Recognition of a DUF2459 domain-containing protein by a minibinder

A tryptophan on one strand of this bacterial DUF2459 domain-containing protein offered its broad indole ring to three side chains of a 67-residue minibinder. All structures here were computed and every effect was judged by prediction, with nothing measured in a laboratory.

Target sequence: MVWLLPSGIAGAAFLYAIGLAWTGKQDLPEQRAVLFYLVRERWHTGIVLPRNVAERCFPEARHLPPSAWVDIGWGEADFYQTPGFDLRLALKAIFRHNRSVLRLAAVPADLQRFYGEGWLLPLCLDSLALQRLCLFLFHSVPRDSSGGAFLSSVHAGGWVRFYHARGTYWGLQTCNTWVARALRSAGLPLPWHGLVLAEQLFALAQRYRCPTSQ

Starting binder: MKKPYFPVPQPGSGGEDKIKVSIIDSEKGDFETVEVTKEQYNKLKEAYDNAKDNETLKKELKKIIKE

Modelled complex:
């Protein structure tokens, strides 16, 4: 057996240095950080905001039924508005330049139970970073002269609403790259080019995990 | 008449013909998340659209999920 790993002292020093680098990479605002979540599914990632925050960032969230959270995502218009997985629509979404939509969904308070064994990552933003995220979300859709977004469809008795969105969807510009760009706008230095898979984004975002208030 | 139970499909959850769906009881503030086939989802949506009362709806939704 060949062991090339350093001693426990060197290993502990390395882990300590990583911890210091992580604590030094963000100026985490103390008691004013807003907790939200990155959610991952098999093919998709989304941003889960407290209801009051979502309504401030994206006023159309007020049309959703009462809920503790709002799930916000971006996707290809036909594929995203069709429940489940459709291989034909998936191939179209990858190999053509397609129209996009922004999805808003009301989500109950118990996120772990709601998403099932889905992957939730807690993230925190101070007020300036949150404002940048909100601007990104607000401007993810075209708006009329009154500032209103253009409704595409309503599903599940109003629990899910789709709005026509800016940008074209294709193989290098997906729901996962949109989430990465949103988080980058807030000051989290995530790469976003080539983020095809939800697990790539989720793994890269782990370094920004916020301790939960529990 | 308000219908407190809603089948809400979760995006990107599909695989092997299954869709993750949340059935929300807005009156009790409760819900259940289950995996269903596309055919079951269509039946859930139809049951929701056609339901005349909440007890009938609840029974129909549970029946569809078991099948």
């Amino acid at each position: 057996m060949v062991w090339l790993l350093p001693s426990g002292i060197a290993g502990a020093a390395f882990l300590y240095a990583i911890g210091l680098a992580w604590t030094g990479k963000q100026d985490l605002p103390e008691q004013r950080a807003v907790l939200f979540y990155l959610v991952r599914e098999r093919w998709h990632t989304g941003i889960v905001l407290p209801r009051n925050v979502a309504e401030r960032c994206f006023p159309e969230a007020r049309h959703l039924p009462p809920s503790a959270w709002v799930d916000i995502g971006w996707g290809e218009a036909d594929f995203y508005q069709t429940p489940g997985f459709d291989l034909r629509l998936a191939l179209k979404a990858i190999f053509r330049h397609n129209r996009s939509v922004l999805r808003l969904a009301a989500v109950p308070a118990d996120l772990q139970r709601f998403y099932g064994e889905g992957w939730l990552l807690p993230l925190c933003l101070d007020s300036l970073a949150l404002q940048r995220l909100c601007l990104f979300l607000f401007h993810s859709v075209p708006r009329d002269s009154s500032g209103g977004a253009f409704l595409s469809s309503v599903h599940a008795g109003g629990w899910v609403r789709f709005y026509h969105a800016r940008g074209t969807y294709w193989g290098l510009q997906t729901c996962n790259t949109w989430v990465a760009r949103a988080l980058r706008s807030a000051g989290l230095p995530l790469p976003w080019h080539g983020l095809v898979l939800a697990e790539q984004l989720f793994a890269l975002a782990q370094r920004y995990r916020c301790p939960t208030s529990q | 008449m308000k219908k407190p139970y809603f089948p809400v499909p979760q995006p990107g959850s599909g695989g092997e013909d299954k869709i993750k769906v949340s059935i929300i009881d807005s009156e009790k503030g409760d819900f259940e998340t289950v995996e269903v086939t596309k055919e079951q989802y269509n039946k859930l949506k139809e049951a929701y659209d056609n339901a005349k009362d909440n007890e009938t709806l609840k029974k129909e939704l549970k029946k569809i999920i078991k099948e």

Binder residues F6, V8 and I24 surrounded that tryptophan, W159. The binder's S22 and F31 met F114 on a target helix, while its P9, I19 and Y41 lay against the target loop carrying P83 and G84. Each variant was made from the incumbent, the best design so far, and compared with it.

V8K, in the binder's first strand, greatly reduced predicted binding. The valine had rested on target W159, and with lysine no reliable pose emerged. A long, charged chain probably suited this nonpolar contact poorly.

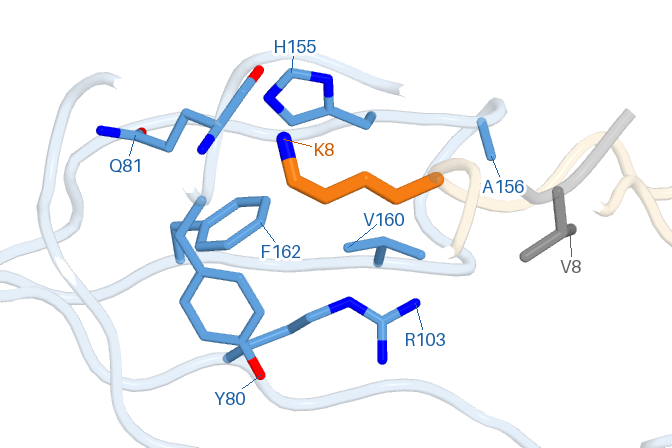
V8K overlaid on the earlier pose, with the old side chain gray, the new one orange, and target residues including Y80, R103 and F162 blue. Only one of the repeated predictions is pictured each time, with dashes for its possible hydrogen bonds; the text follows the consensus of the predictions, so the two can differ.

G12A, in the following loop, reduced predicted binding. Glycine had formed backbone hydrogen bonds with target R42 and W43, whereas the alanine variant could not be placed with confidence. A methyl group may have disfavored the conformation those bonds required.

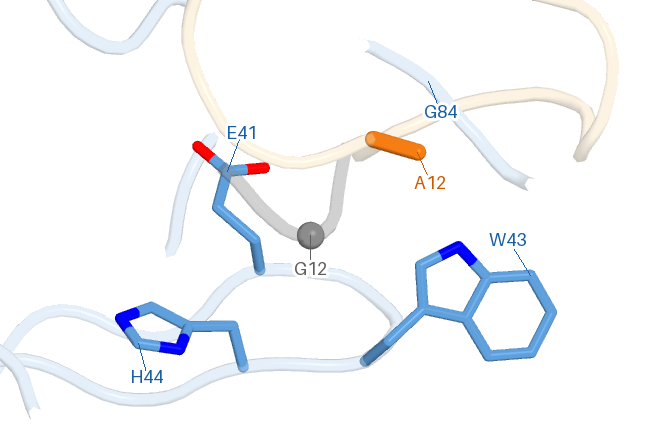
G12A overlaid on the earlier pose, near target E41, W43 and H44.

Together, F6Q and F31D reduced predicted binding. They removed one ring from target W159 and another, on the binder's third strand, from target P108, D110, R113 and F114. Either loss could have accounted for the uncertain pose that resulted.

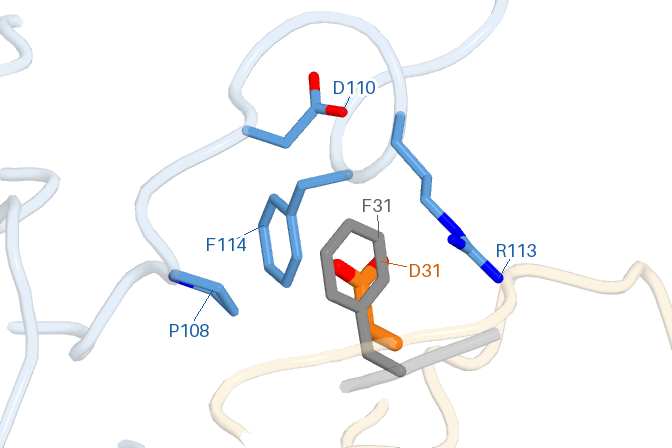
F31D beside target P108, D110, R113 and F114.

With S22L, in the second strand, predicted binding was sharply reduced. Serine had touched target F114, and the leucine variant found no dependable pose. A branched, nonpolar side chain perhaps fitted badly there.

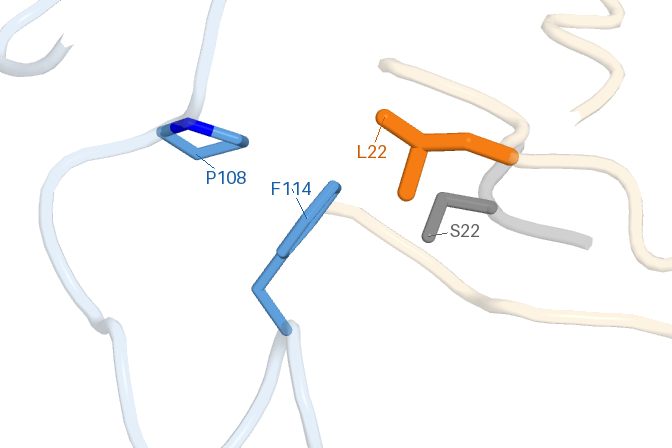
S22L with target P108 and F114.

The pair I19F and S22K improved predicted binding and became the incumbent. On the second strand, F19 reached target P83 as well as G84, while K22 kept serine's contact with target F114 and added a hydrogen bond to its backbone. Aromatic rings sit well against proline, and lysine offers a donor on a slender stalk, so either replacement could have helped. Binder Q10 also moved its hydrogen bond from target F114 to E41.

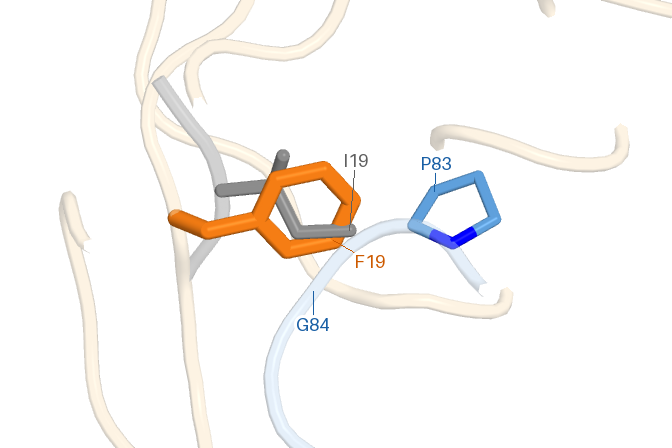
I19F beside target P83 and G84.

Combining V8A with P9D reduced predicted binding markedly. In the incumbent, V8 touched target A156, and P9 lay on target P83 with a backbone hydrogen bond to R103. No convincing pose remained, possibly because the first strand had lost nonpolar surface.

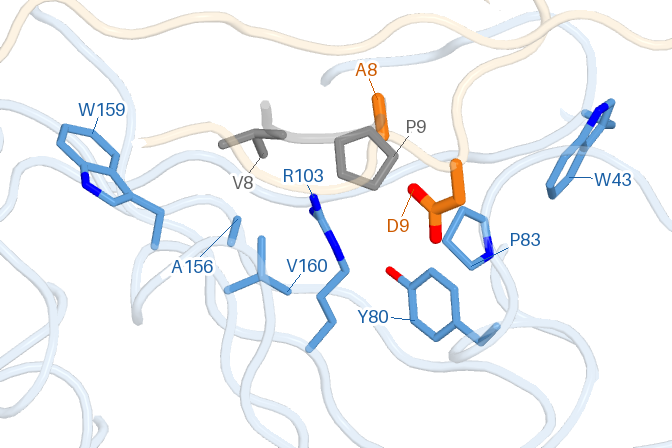
V8A and P9D overlaid on the earlier pose, near target P83, R103, A156 and W159.

P11L with F31M greatly reduced predicted binding. The loop proline had nestled among target H44, Y80 and R103, and the phenylalanine against P108, R113 and F114. Both replacements were nonpolar, yet the pose became uncertain, suggesting that shape mattered at one or both positions.

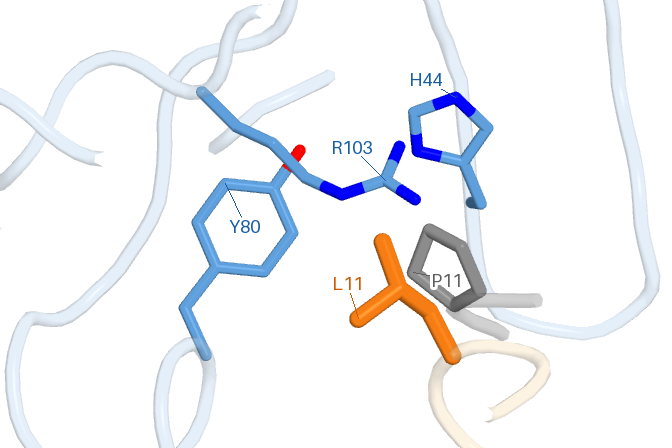
P11L among target H44, Y80 and R103.

K22R left predicted binding essentially unchanged, so lysine stayed. Arginine reproduced both the contact with target F114 and the hydrogen bond to its backbone, although binder Q10 lost its bond to target E41. Either long, positive donor apparently served.

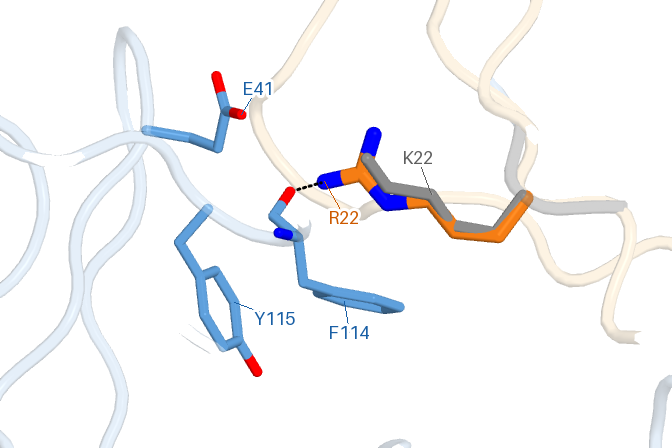
K22R with target E41, F114 and Y115.

After I24T, in the second strand, predicted binding was strongly reduced. Isoleucine had bridged target P108 and W159. The smaller, more polar threonine presumably covered those rings less well, and no reliable pose was found.

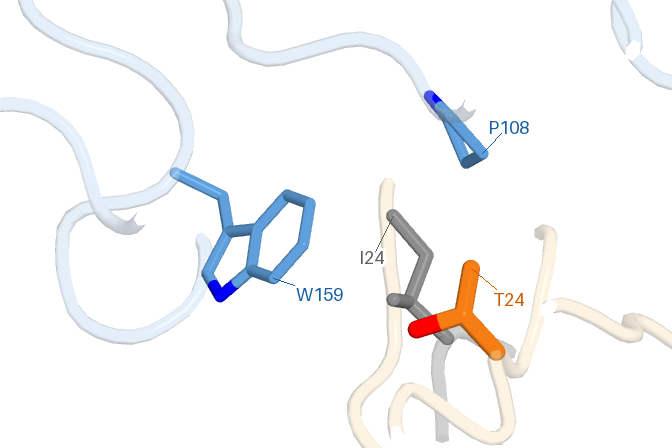
I24T with target P108 and W159.

F6H greatly improved predicted binding and was carried forward. Phenylalanine had touched target G157 and W159. Histidine stayed on W159, touched A156 and hydrogen-bonded to its backbone, while binder Y48 took over from V8 against A156. A smaller, polar ring seemed better suited to a place where tryptophan adjoined accessible backbone.

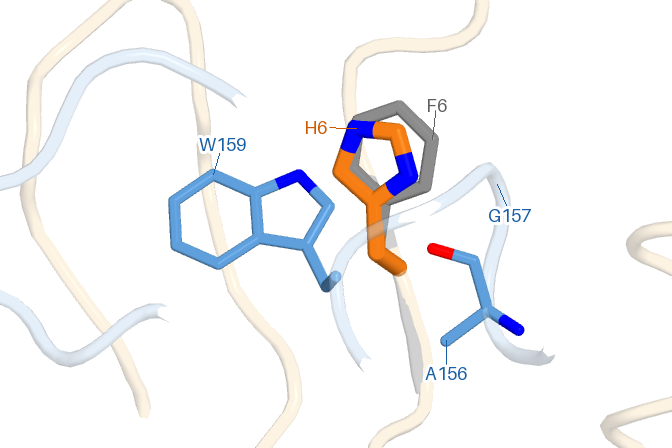
F6H beside target A156, G157 and W159.

I24F reduced predicted binding by a wide margin. Phenylalanine met target P108 and W159 just as isoleucine had, but binder H6 lost its hydrogen bond to target A156. The larger ring may have disturbed the neighboring fit.

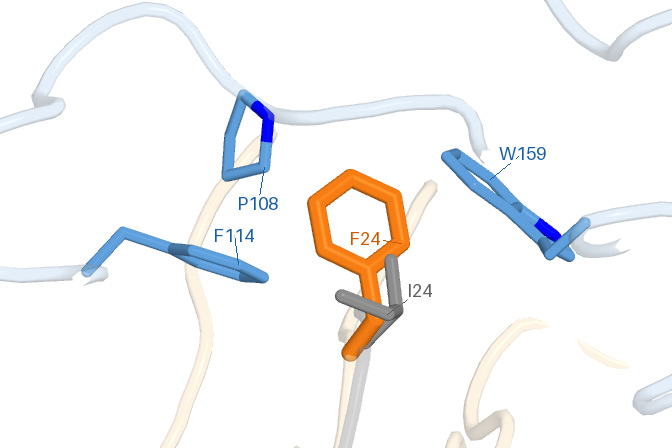
I24F with target P108, F114 and W159.

When K22E and F31Y were combined, predicted binding was greatly reduced. Glutamate still touched target F114 but, lacking a side-chain donor, lost the bond to its backbone. Tyrosine kept phenylalanine's contacts and added bonds to the backbone of target R113 and F114. Elsewhere, binder H6 and Q10 lost hydrogen bonds and I24 left target P108. The charge reversal was a plausible cause, but was not tested alone.

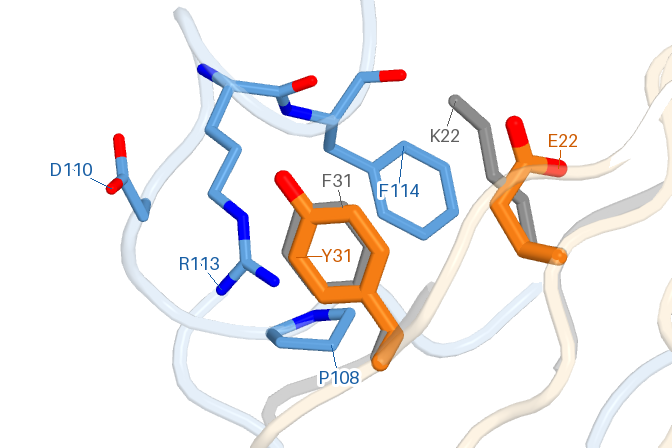
K22E and F31Y near target P108, R113 and F114.

P4R with P9W improved predicted binding, and both passed into the incumbent. Position 4, in a loop, made no lasting target contact before or after. W9 gave up proline's backbone bond to target R103 but spread across Q81, T82, P83, H155 and F162, and binder Y48 gained a bond to the backbone of target A156. The broad indole was the likelier contributor, though no variant separated the two.

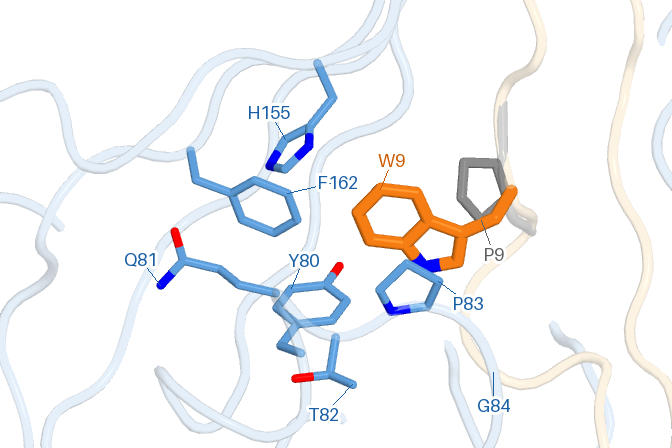
P9W among target Q81, T82, P83, H155 and F162.

With I24R, predicted binding was severely reduced. A charged chain replaced the isoleucine lying on target P108 and W159, and the binder could no longer be placed reliably. Like the threonine and phenylalanine results, this suggested a need for compact, nonpolar bulk.

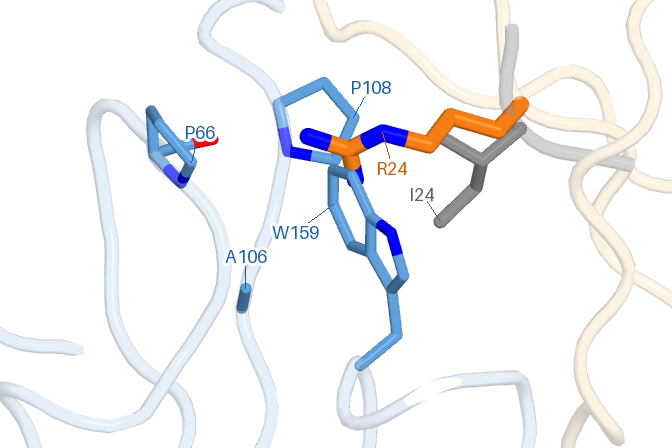
I24R overlaid on the earlier pose, near target A106, P108 and W159.

G12F left predicted binding about the same, and glycine was retained. The backbone bonds to target R42 and W43 disappeared, as did the salt bridge from binder K20 to target E41, but the ring met target H44, F79 and Y80. This new surface may have provided compensation that alanine could not.

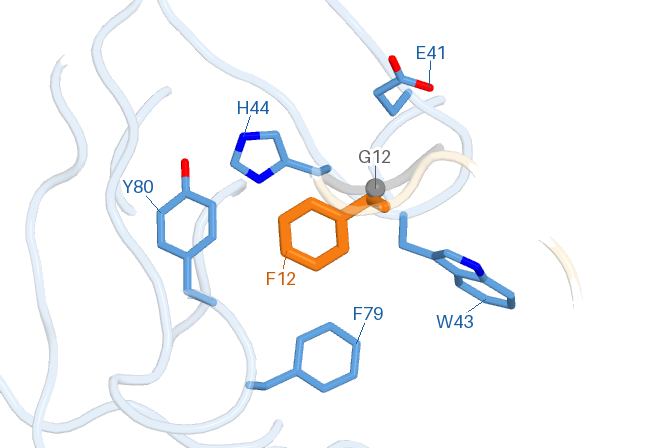
G12F beside target H44, F79 and Y80.

The reversal H6F reduced predicted binding. Both rings touched target W159, and phenylalanine added G157, but binder S26 left W159 and S13 and K20 lost target E41. Histidine showed no steady bond to target A156 in this incumbent, so that bond alone could not explain its advantage.

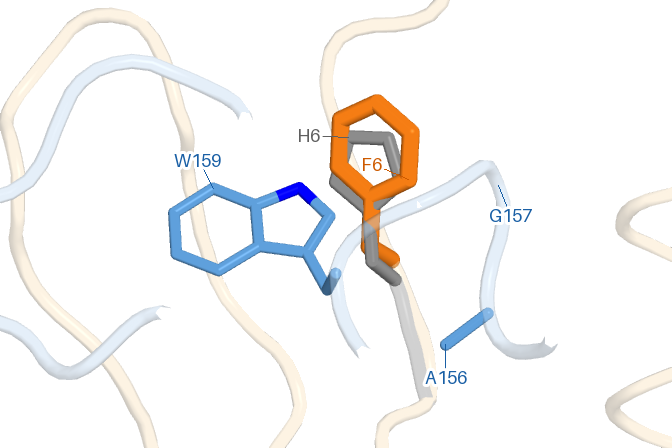
H6F with target A156, G157 and W159.

F19A together with F31T reduced predicted binding. Alanine lost target P83 and only grazed G84. Threonine kept the backbone bond to target R113 and the contact with F114, but no longer lay against P108 or R113. New polar contacts elsewhere apparently failed to offset the lost packing, which included that of binder W9 on target H155 and F162.

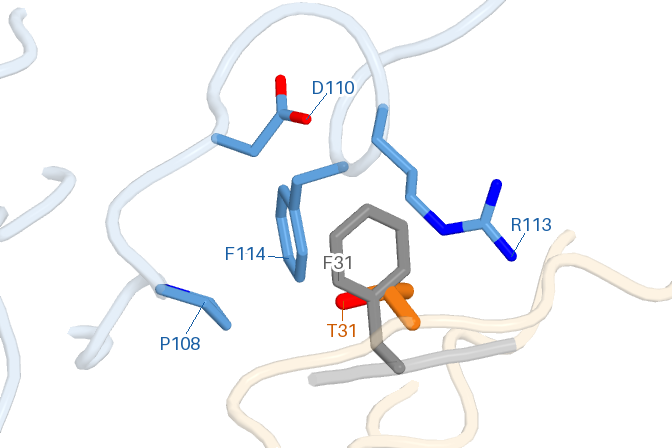
F31T near target P108, R113 and F114.

F31L paired with K38E reduced predicted binding steeply. The ring against target P108, R113 and F114 was removed, and a helix lysine that had formed a salt bridge with target D86 became acidic. Without a trustworthy pose, lost packing and charge repulsion both remained possible causes.

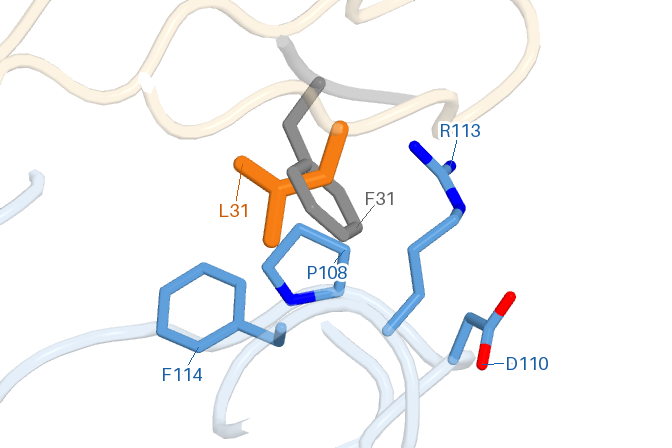
F31L overlaid on the earlier pose, beside target P108, R113 and F114.

The best design carried P4R, F6H, P9W, I19F and S22K. Its interface was modelled with confidence, and its predicted binding was greatly improved over the start.

Final binder: MKKRYHPVWQPGSGGEDKFKVKIIDSEKGDFETVEVTKEQYNKLKEAYDNAKDNETLKKELKKIIKE

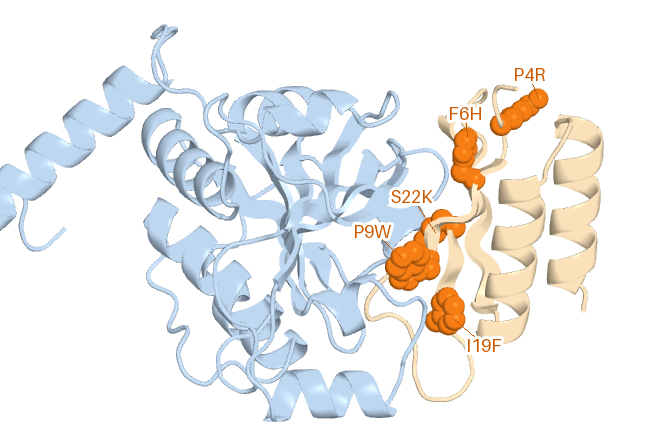
The final complex, with the target pale blue, the binder pale orange, and side chains that differ from the start as orange spheres.

The predictions favored a binder that flanked target W159 with histidine at position 6 and isoleucine at 24. They also favored aromatic rings at 9 and 19 against the target's P83 loop, and a long, positive donor at 22 for the backbone of target F114, although these three arrived in paired replacements. The favored design retained V8, P11, F31 and K38, with F31 supported only by double variants, as were P11 and K38. Position 12 accepted glycine or phenylalanine. The predictions argued against lysine at 8, alanine at 12, leucine and probably an acid at 22, and polar, charged or aromatic side chains at 24.